User: The target is an SRPBCC domain-containing protein from a Bacteroidota bacterium, possibly just one domain of it.

Target sequence: MPTIEQTYEMNATPEEVFEALVNADIIQDWSNDEAKMGSEVGAAFSLWGGQMFGTNLEVVKNKKLVQEWCYDQWEKPSKVTFTIKTKGKKTIVDLLHEEVPEKSVNSISDGWDAYYLGAIKKMFEEKK

Starting minibinder: DEPDELMLKRLKGRLRGAEWLLAILDDDGDENSEAYQALEAYIRYLRREIRRYERRVRRERRRQ

A model of the two together, with the target as the first chain:
Amino acid sequence: MPTIEQTYEMNATPEEVFEALVNADIIQDWSNDEAKMGSEVGAAFSLWGGQMFGTNLEVVKNKKLVQEWCYDQWEKPSKVTFTIKTKGKKTIVDLLHEEVPEKSVNSISDGWDAYYLGAIKKMFEEKK
Amino acid sequence: DEPDELMLKRLKGRLRGAEWLLAILDDDGDENSEAYQALEAYIRYLRREIRRYERRVRRERRRQ
Repeated sequence: MPTIEQTYEMNATPEEVFEALVNADIIQDWSNDEAKMGSEVGAAFSLWGGQMFGTNLEVVKNKKLVQEWCYDQWEKPSKVTFTIKTKGKKTIVDLLHEEVPEKSVNSISDGWDAYYLGAIKKMFEEKK
Repeated sequence: DEPDELMLKRLKGRLRGAEWLLAILDDDGDENSEAYQALEAYIRYLRREIRRYERRVRRERRRQ
């Protein structure tokens, strides 16, 4: 099964980036929809009316978030890892999305930029 | 007023998530499935509601 790897440079601190990933109010700002999310291991999350949903598997504050991701109600979830690190005054977010269905890899990859991490990046750029 | 603008924002956000999922289902070759067809119908509904709220927001802005 293919793996998606992407890297984003964010004009924000690691703390601000982490909060954009786990704070439901901030997620609502960049997603424009209601969100359920938290920073607890085992917490369920729900995005865009439940179209994307899953569970937090590992949380290291300001550094790492691992989630089990589901969409289209398929029986086998995929695994998403966000890794946050610094580079000068900017923050680098590495995305690793594993166990991605081969047929859907391009649309899932494009969507990370169009609707998720790219939207977060744009939010931080607009606030500056 | 403020609630209509929030609803419009939420409808547009919901549409973006639905569009992402539709692209994923389209790649799977699932366009004749019940899930795909239901999602298409939902997207049409969201677009109608967005147009309705855009008109409401325009009217509210003119009153201000």

Reply: All structures and outcomes here are computed, not measured, so real binding may differ.

User: The first round changes the binder's arginine 10 to tyrosine, tryptophan 20 to leucine, aspartate 27 to threonine and leucine 39 to histidine. What do the old residues touch, and what happens?

Reply: On the target, Arg10 meets Asp33 and forms a salt bridge with Glu34, Asp27 hydrogen-bonds to Ser107, and Leu39 grazes Gln51. Trp20 nestles among Trp48, Met52, Ile108, Gly111, Trp112, Tyr115 and Tyr116, and bonds to Ser107's backbone.

Predicted affinity falls steeply, with no reliable placement of the binder. Leucine probably underfills the tryptophan's pocket, though any of the mutations could contribute.

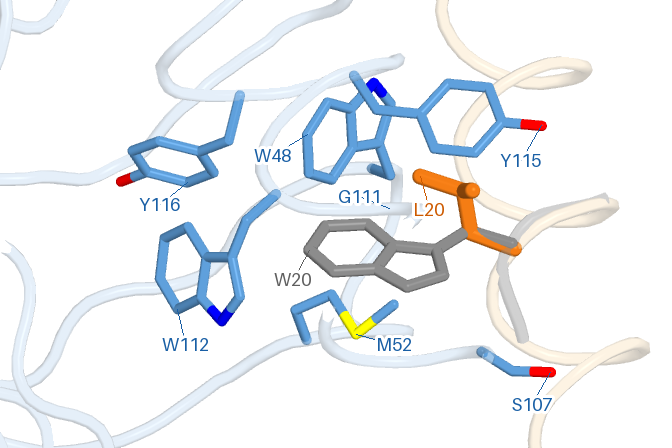
Tryptophan 20 to leucine, overlaid on the earlier pose near the target's Trp48, Trp112 and Tyr115, with the old side chain gray, the new orange and target residues blue. The close-ups each come from a single predicted structure, whose polar contacts are dashed; the discussion ignores those that don't recur across predictions.

User: What about leucine 39 to asparagine alone, at that light contact with the target's Gln51?

Reply: It is predicted to be harmless, but no gain. Asn39 brushes Gln51 too, suggesting that this spot on the binder's second helix needs no hydrophobic group. The starting design remains the template for further mutations.

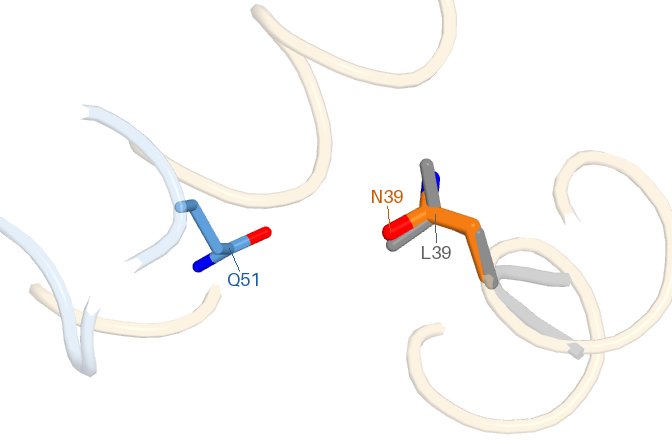
Leucine 39 to asparagine, beside the target's Gln51.

User: Next is alanine 18 to tyrosine. The alanine's backbone hydrogen-bonds to the target's Gln51.

Reply: This is expected to hurt, and is dropped. The pose becomes uncertain, perhaps because a large ring cannot fit where the first helix runs so close to the target.

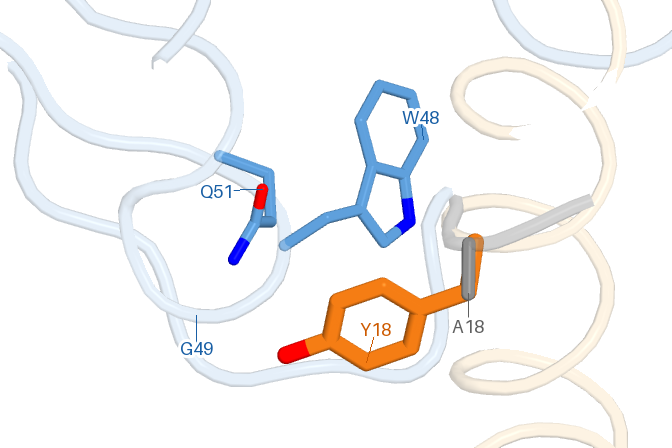
Alanine 18 to tyrosine, with the target's Trp48, Gly49 and Gln51.

User: And leucine 21 to phenylalanine? The leucine rests against the target's Gln51 and Tyr71.

Reply: The variant is inferior by the score, so leucine stays. Phe21 keeps those partners and reaches the target's Trp48 and Met52. However, the binder's Gly13 and Arg14 lose contact with Trp48, and Arg10 stops packing against Asp33. The ring may nudge the helix out of position.

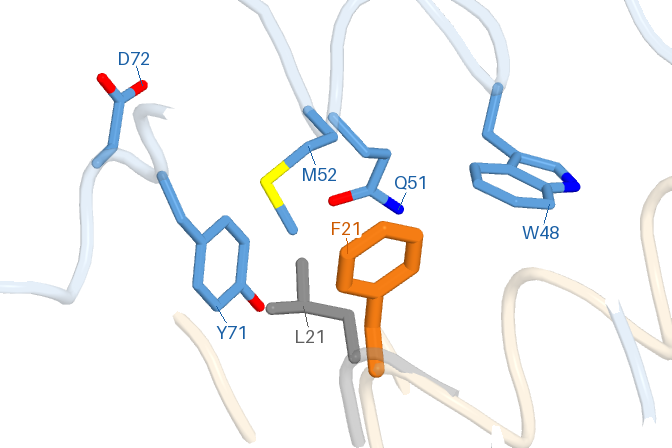
Leucine 21 to phenylalanine, among the target's Trp48, Gln51, Met52 and Tyr71.

User: Now glycine 13 to serine, leucine 21 to valine and isoleucine 24 to histidine. Gly13's backbone bonds to the target's Trp48, Leu21 sits as before, and Ile24 lies against the target's Tyr71 and Ile108.

Reply: This design is far less likely to bind, by the model, and is discarded. No dependable pose emerges. Serine may crowd a close approach, valine shortens a packing side chain, and histidine brings polarity to a hydrophobic patch, but their effects cannot be separated.

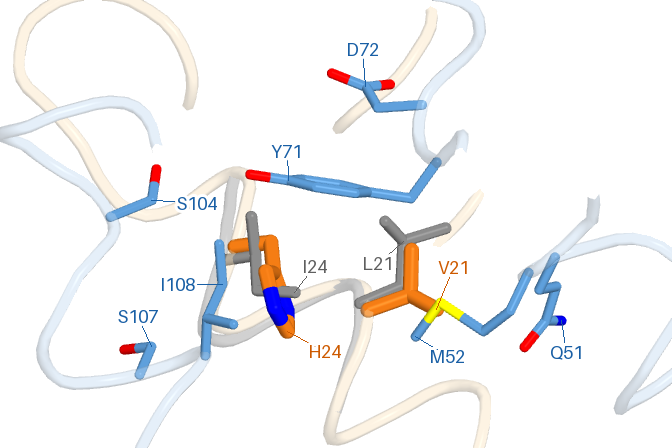
Isoleucine 24 to histidine and leucine 21 to valine, overlaid on the earlier pose near the target's Gln51, Tyr71 and Ile108.

User: How does arginine 10 to phenylalanine fare, given the arginine's contacts with the target's Asp33 and Glu34?

Reply: It is predicted to be harmful, so arginine is kept. The binder cannot be placed with confidence. That acidic loop plausibly prefers a positive, hydrogen-bonding side chain to a nonpolar ring.

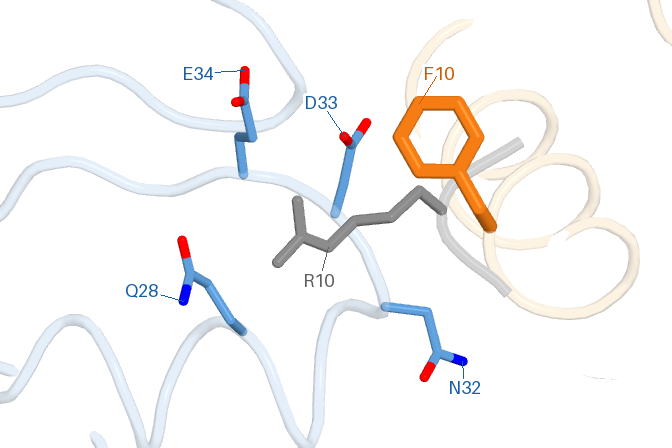
Arginine 10 to phenylalanine, near the target's Asn32, Asp33 and Glu34.

User: This round takes alanine 18 to threonine, at the backbone contact with the target's Gln51.

Reply: Predicted affinity rises, and this becomes the template. Thr18 both hydrogen-bonds to Gln51 and packs against it. The binder's Arg10 gains a bond to the backbone of the target's Asn32, while Arg14 leaves Gly49. A small hydroxyl-bearing side chain seems to suit a space where tyrosine is too bulky.

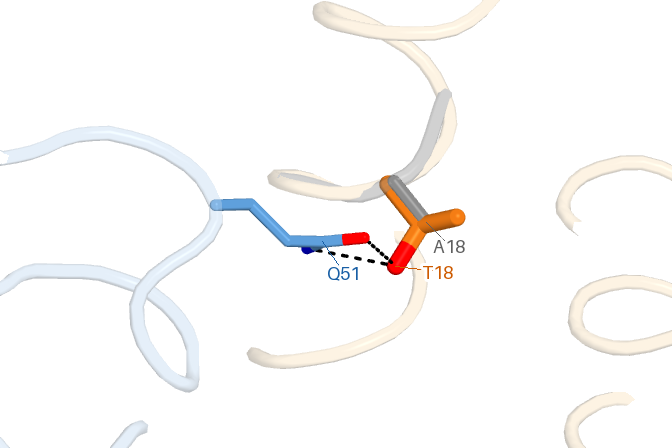
Alanine 18 to threonine, beside the target's Gln51.

User: Then come arginine 10 to asparagine, tryptophan 20 to tyrosine, isoleucine 24 to tyrosine and tyrosine 42 to leucine.

Reply: On the target, Arg10 now contacts Asn32 and Asp33, Trp20 fills its pocket, and Tyr42 skims Gln51. Ile24 touches Tyr71, Ser107 and Ile108, with a backbone bond to Ser104.

The set is expected to hurt badly, and is not kept. With no trustworthy pose, I can only suspect the lost charge at 10 and a poor fit of tyrosine at 20 or 24.

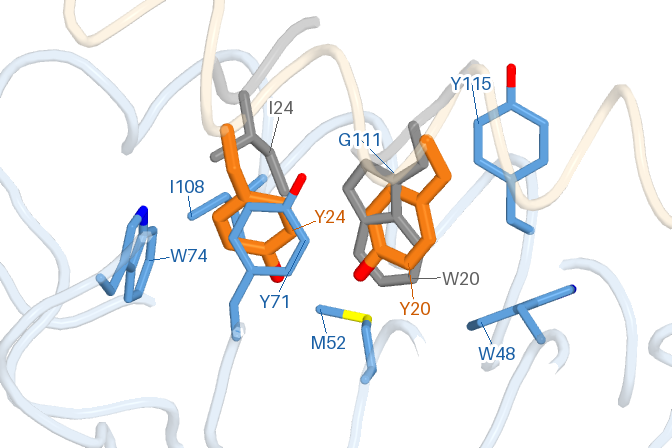
Tryptophan 20 to tyrosine and isoleucine 24 to tyrosine, near the target's Trp48, Tyr71, Ile108 and Tyr115.

User: What of lysine 9 to histidine, arginine 14 to methionine and arginine 16 to leucine?

Reply: Lys9 lightly touches the target's Asn32. Arg14 lies against Trp48 and forms a salt bridge with Asp33, while Arg16 leans on Tyr115 and bonds to Ala114's backbone.

The result is far inferior by the score, and the template stands. The pose is unresolved. Stripping positive charge from beside the acidic loop is a likely cause, though the leucine may also matter.

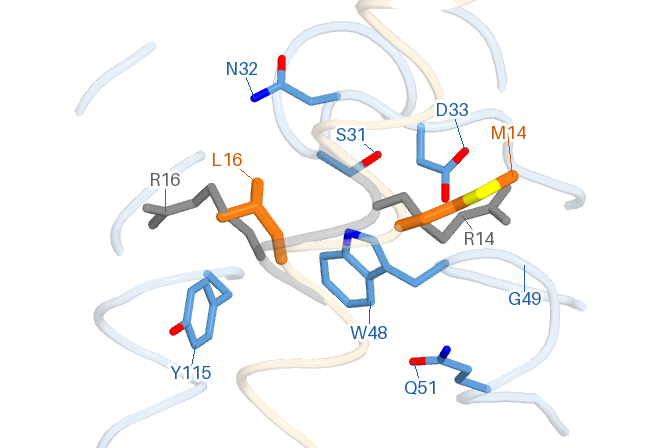
Arginine 16 to leucine and arginine 14 to methionine, near the target's Asp33, Trp48 and Tyr115.

User: Consider arginine 16 to asparagine, aspartate 28 to leucine and tyrosine 45 to tryptophan. Arg16 meets the target's Ala114 and Tyr115, Asp28 hydrogen-bonds to its Ser104, and Tyr45 has no lasting contact.

Reply: Together they are predicted to be helpful, and all enter the template. Asn16 still rests on Tyr115, Leu28 reaches the target's Pro101, and Trp45 stays clear. The Ala114 and Ser104 bonds go, as does Asp27's bond to the target's Ser107 backbone. New hydrophobic packing may compensate, but no single mutation can take the credit.

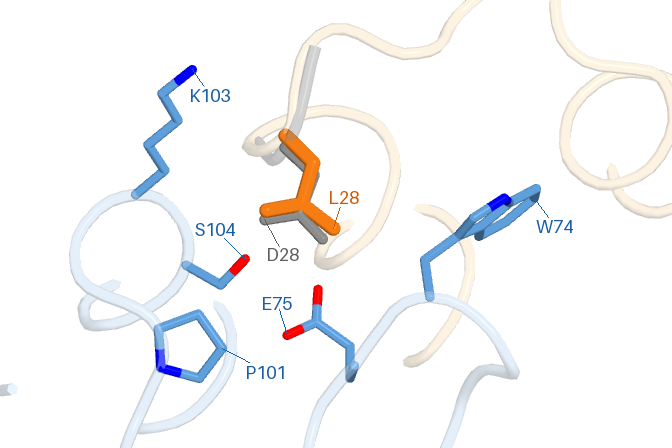
Aspartate 28 to leucine, near the target's Pro101, Lys103 and Ser104.

User: Next are lysine 9 to arginine, asparagine 32 to aspartate, leucine 39 to threonine and isoleucine 43 to valine. Lys9 touches the target's Asn32 and Leu39 grazes its Gln51, while the other two make no stable contact.

Reply: This version is more likely to bind, by the model, and takes over as the template. Arg9 forms a salt bridge and a backbone hydrogen bond with the target's Asp29, and bonds to and packs against its Asn32. The binder's Asp32, Thr39 and Val43 have no steady partners. Arginine's branched, charged tip is the likeliest explanation, although it is not tested alone.

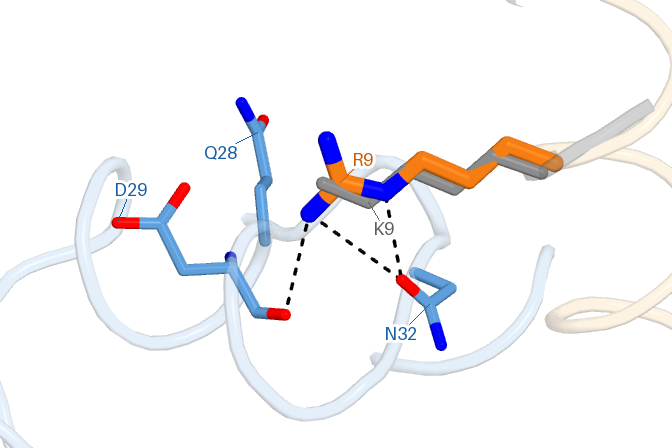
Lysine 9 to arginine, with the target's Gln28, Asp29 and Asn32.

User: How about glutamate 19 to leucine, leucine 28 to glutamate, glutamate 40 to alanine and isoleucine 50 to valine? Glu19 brushes the target's Tyr115, Leu28 now only skims its Lys103 and Ser104, and the others lack regular contacts.

Reply: Predicted affinity holds about level, so the template stays. Leu19 still brushes Tyr115, and Glu28 bonds to and packs against Ser104. The binder's Asp27 regains its Ser107 backbone bond, while Ile24 loses its bond to Ser104. These exchanges may cancel out.

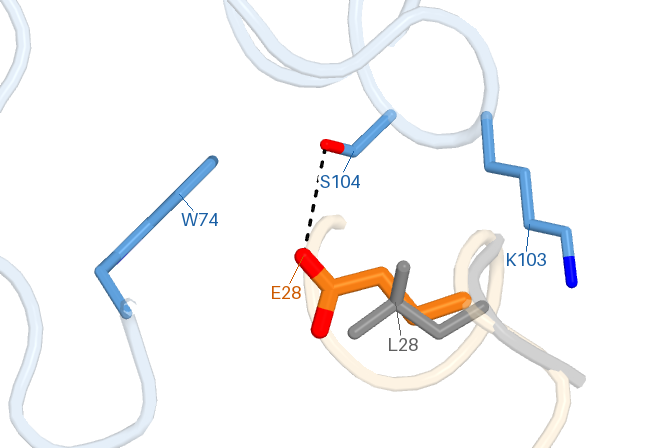
Leucine 28 to glutamate, near the target's Trp74, Lys103 and Ser104.

User: And asparagine 16 to leucine, where the asparagine rests on the target's Tyr115?

Reply: Predicted affinity falls, and asparagine is retained. Leu16 packs on the same ring, so the contacts do not explain the drop.

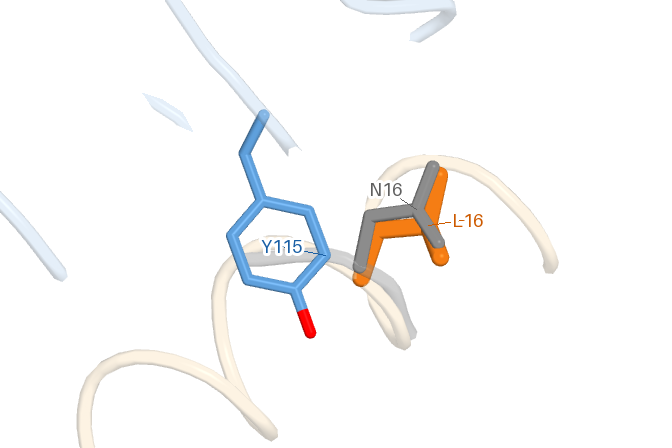
Asparagine 16 to leucine, beside the target's Tyr115.

User: Now lysine 12 to glutamine, glycine 29 to glutamine and tyrosine 36 to valine, all at sites without steady target contact.

Reply: They are expected neither to help nor to hurt, and are not adopted. Gln29, in the binder's loop, bonds to the backbone of the target's Gln73. Asp27 gains contact with the target's Lys103, and Leu28 with Pro101 and Ser104, but Ile24 loses its Ser104 bond. Extra contacts at this edge appear to add little.

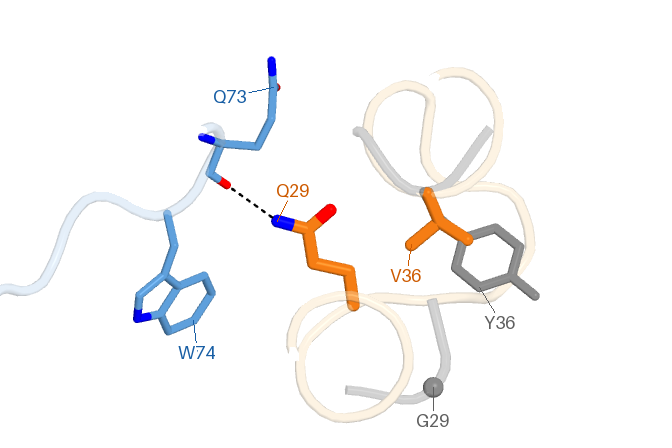
Glycine 29 to glutamine and tyrosine 36 to valine, with the old binder overlaid on the new pose near the target's Gln73 and Trp74.

User: What does isoleucine 24 to proline do? The isoleucine packs against the target's Tyr71, Trp74 and Ile108, and its backbone bonds to Ser104.

Reply: It makes the design less likely to bind, by the model, so isoleucine stays. Pro24 keeps Ser104 and Ile108 but loses both aromatic partners. The binder's Trp20 shifts, trading its Ser107 bond and Ile108 packing for contact with Trp69 and a bond to Ile108's backbone. Thr18 stops packing against Gln51. Proline probably distorts the helix as well as covering less surface.

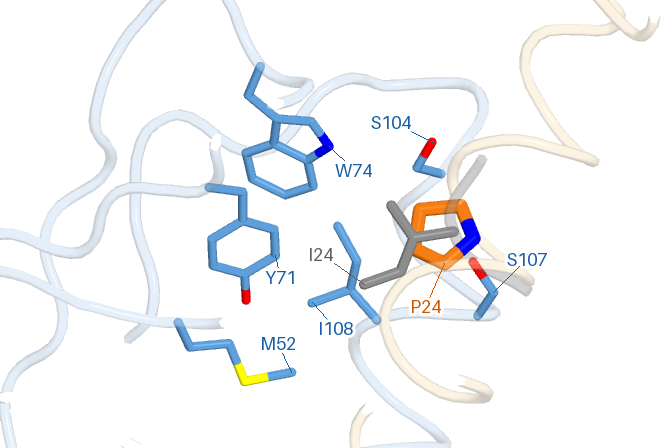
Isoleucine 24 to proline, among the target's Tyr71, Trp74, Ser104 and Ile108.

User: And arginine 52 to tyrosine, at a second-helix site with no stable target contact?

Reply: It is neither superior nor inferior by the score, and the template is unchanged. Tyr52 finds no partner either, which likely explains the indifference.

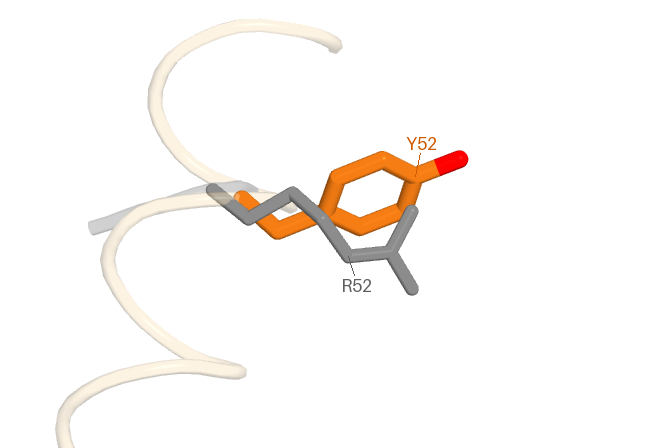
Arginine 52 to tyrosine, with no target residue near enough to draw.

User: What about aspartate 30 to proline? This loop residue has no lasting target contact.

Reply: The mutation is predicted to be harmless, without benefit, and is left out. Pro30 also stays off the target, and a loop presumably accommodates proline more easily than a helix does.

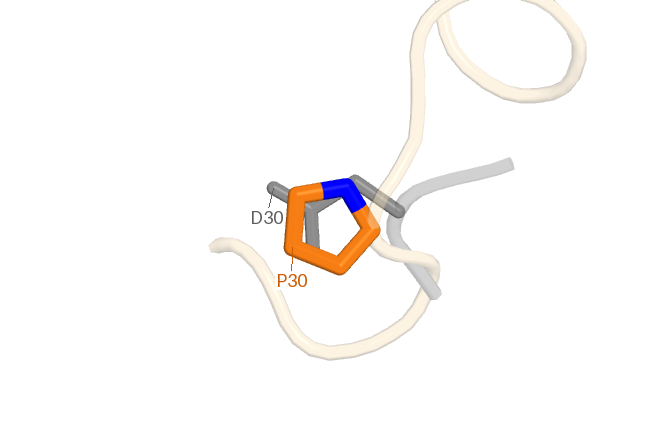
Aspartate 30 to proline, with no target residue close enough to show.

User: Which design is best overall, and what does this target want?

Reply: The best is the template carrying Arg9, Asn16, Thr18, Leu28, Asp32, Thr39, Val43 and Trp45. It is far superior to the start by the score, with a confidently predicted interface.

Final sequence: DEPDELMLRRLKGRLNGTEWLLAILDDLGDEDSEAYQATEAYVRWLRREIRRYERRVRRERRRQ

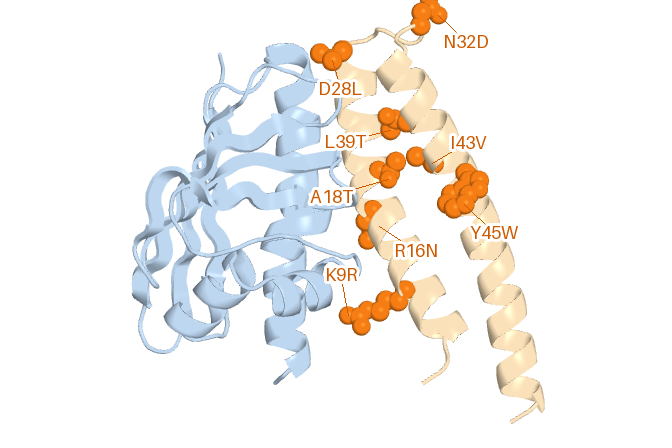
The final complex, with the target pale blue, the binder pale orange and side chains that differ from the start as orange spheres.

The predictions favor an interface carried by the binder's first helix. At its center, Trp20 fills the target's aromatic pocket, though it is only ever replaced alongside other mutations. Medium-sized aliphatic residues, Leu21 and Ile24, cover the patch around the target's Tyr71. Arginines at 9, 10 and 14 engage the target's acidic stretch from Asp29 to Asp33. Close approaches suit small residues, with Gly13 by the target's Trp48 and Thr18 bonding to its Gln51. Asn16 rests on the target's Tyr115, and Asp27 bonds to its Ser107.

The predictions disfavor aromatic replacements at 10, 18 and 21, leucine at 16 and proline at 24. Position 28, the loop and the second helix appear more tolerant, and added contacts alone do not ensure higher predicted affinity.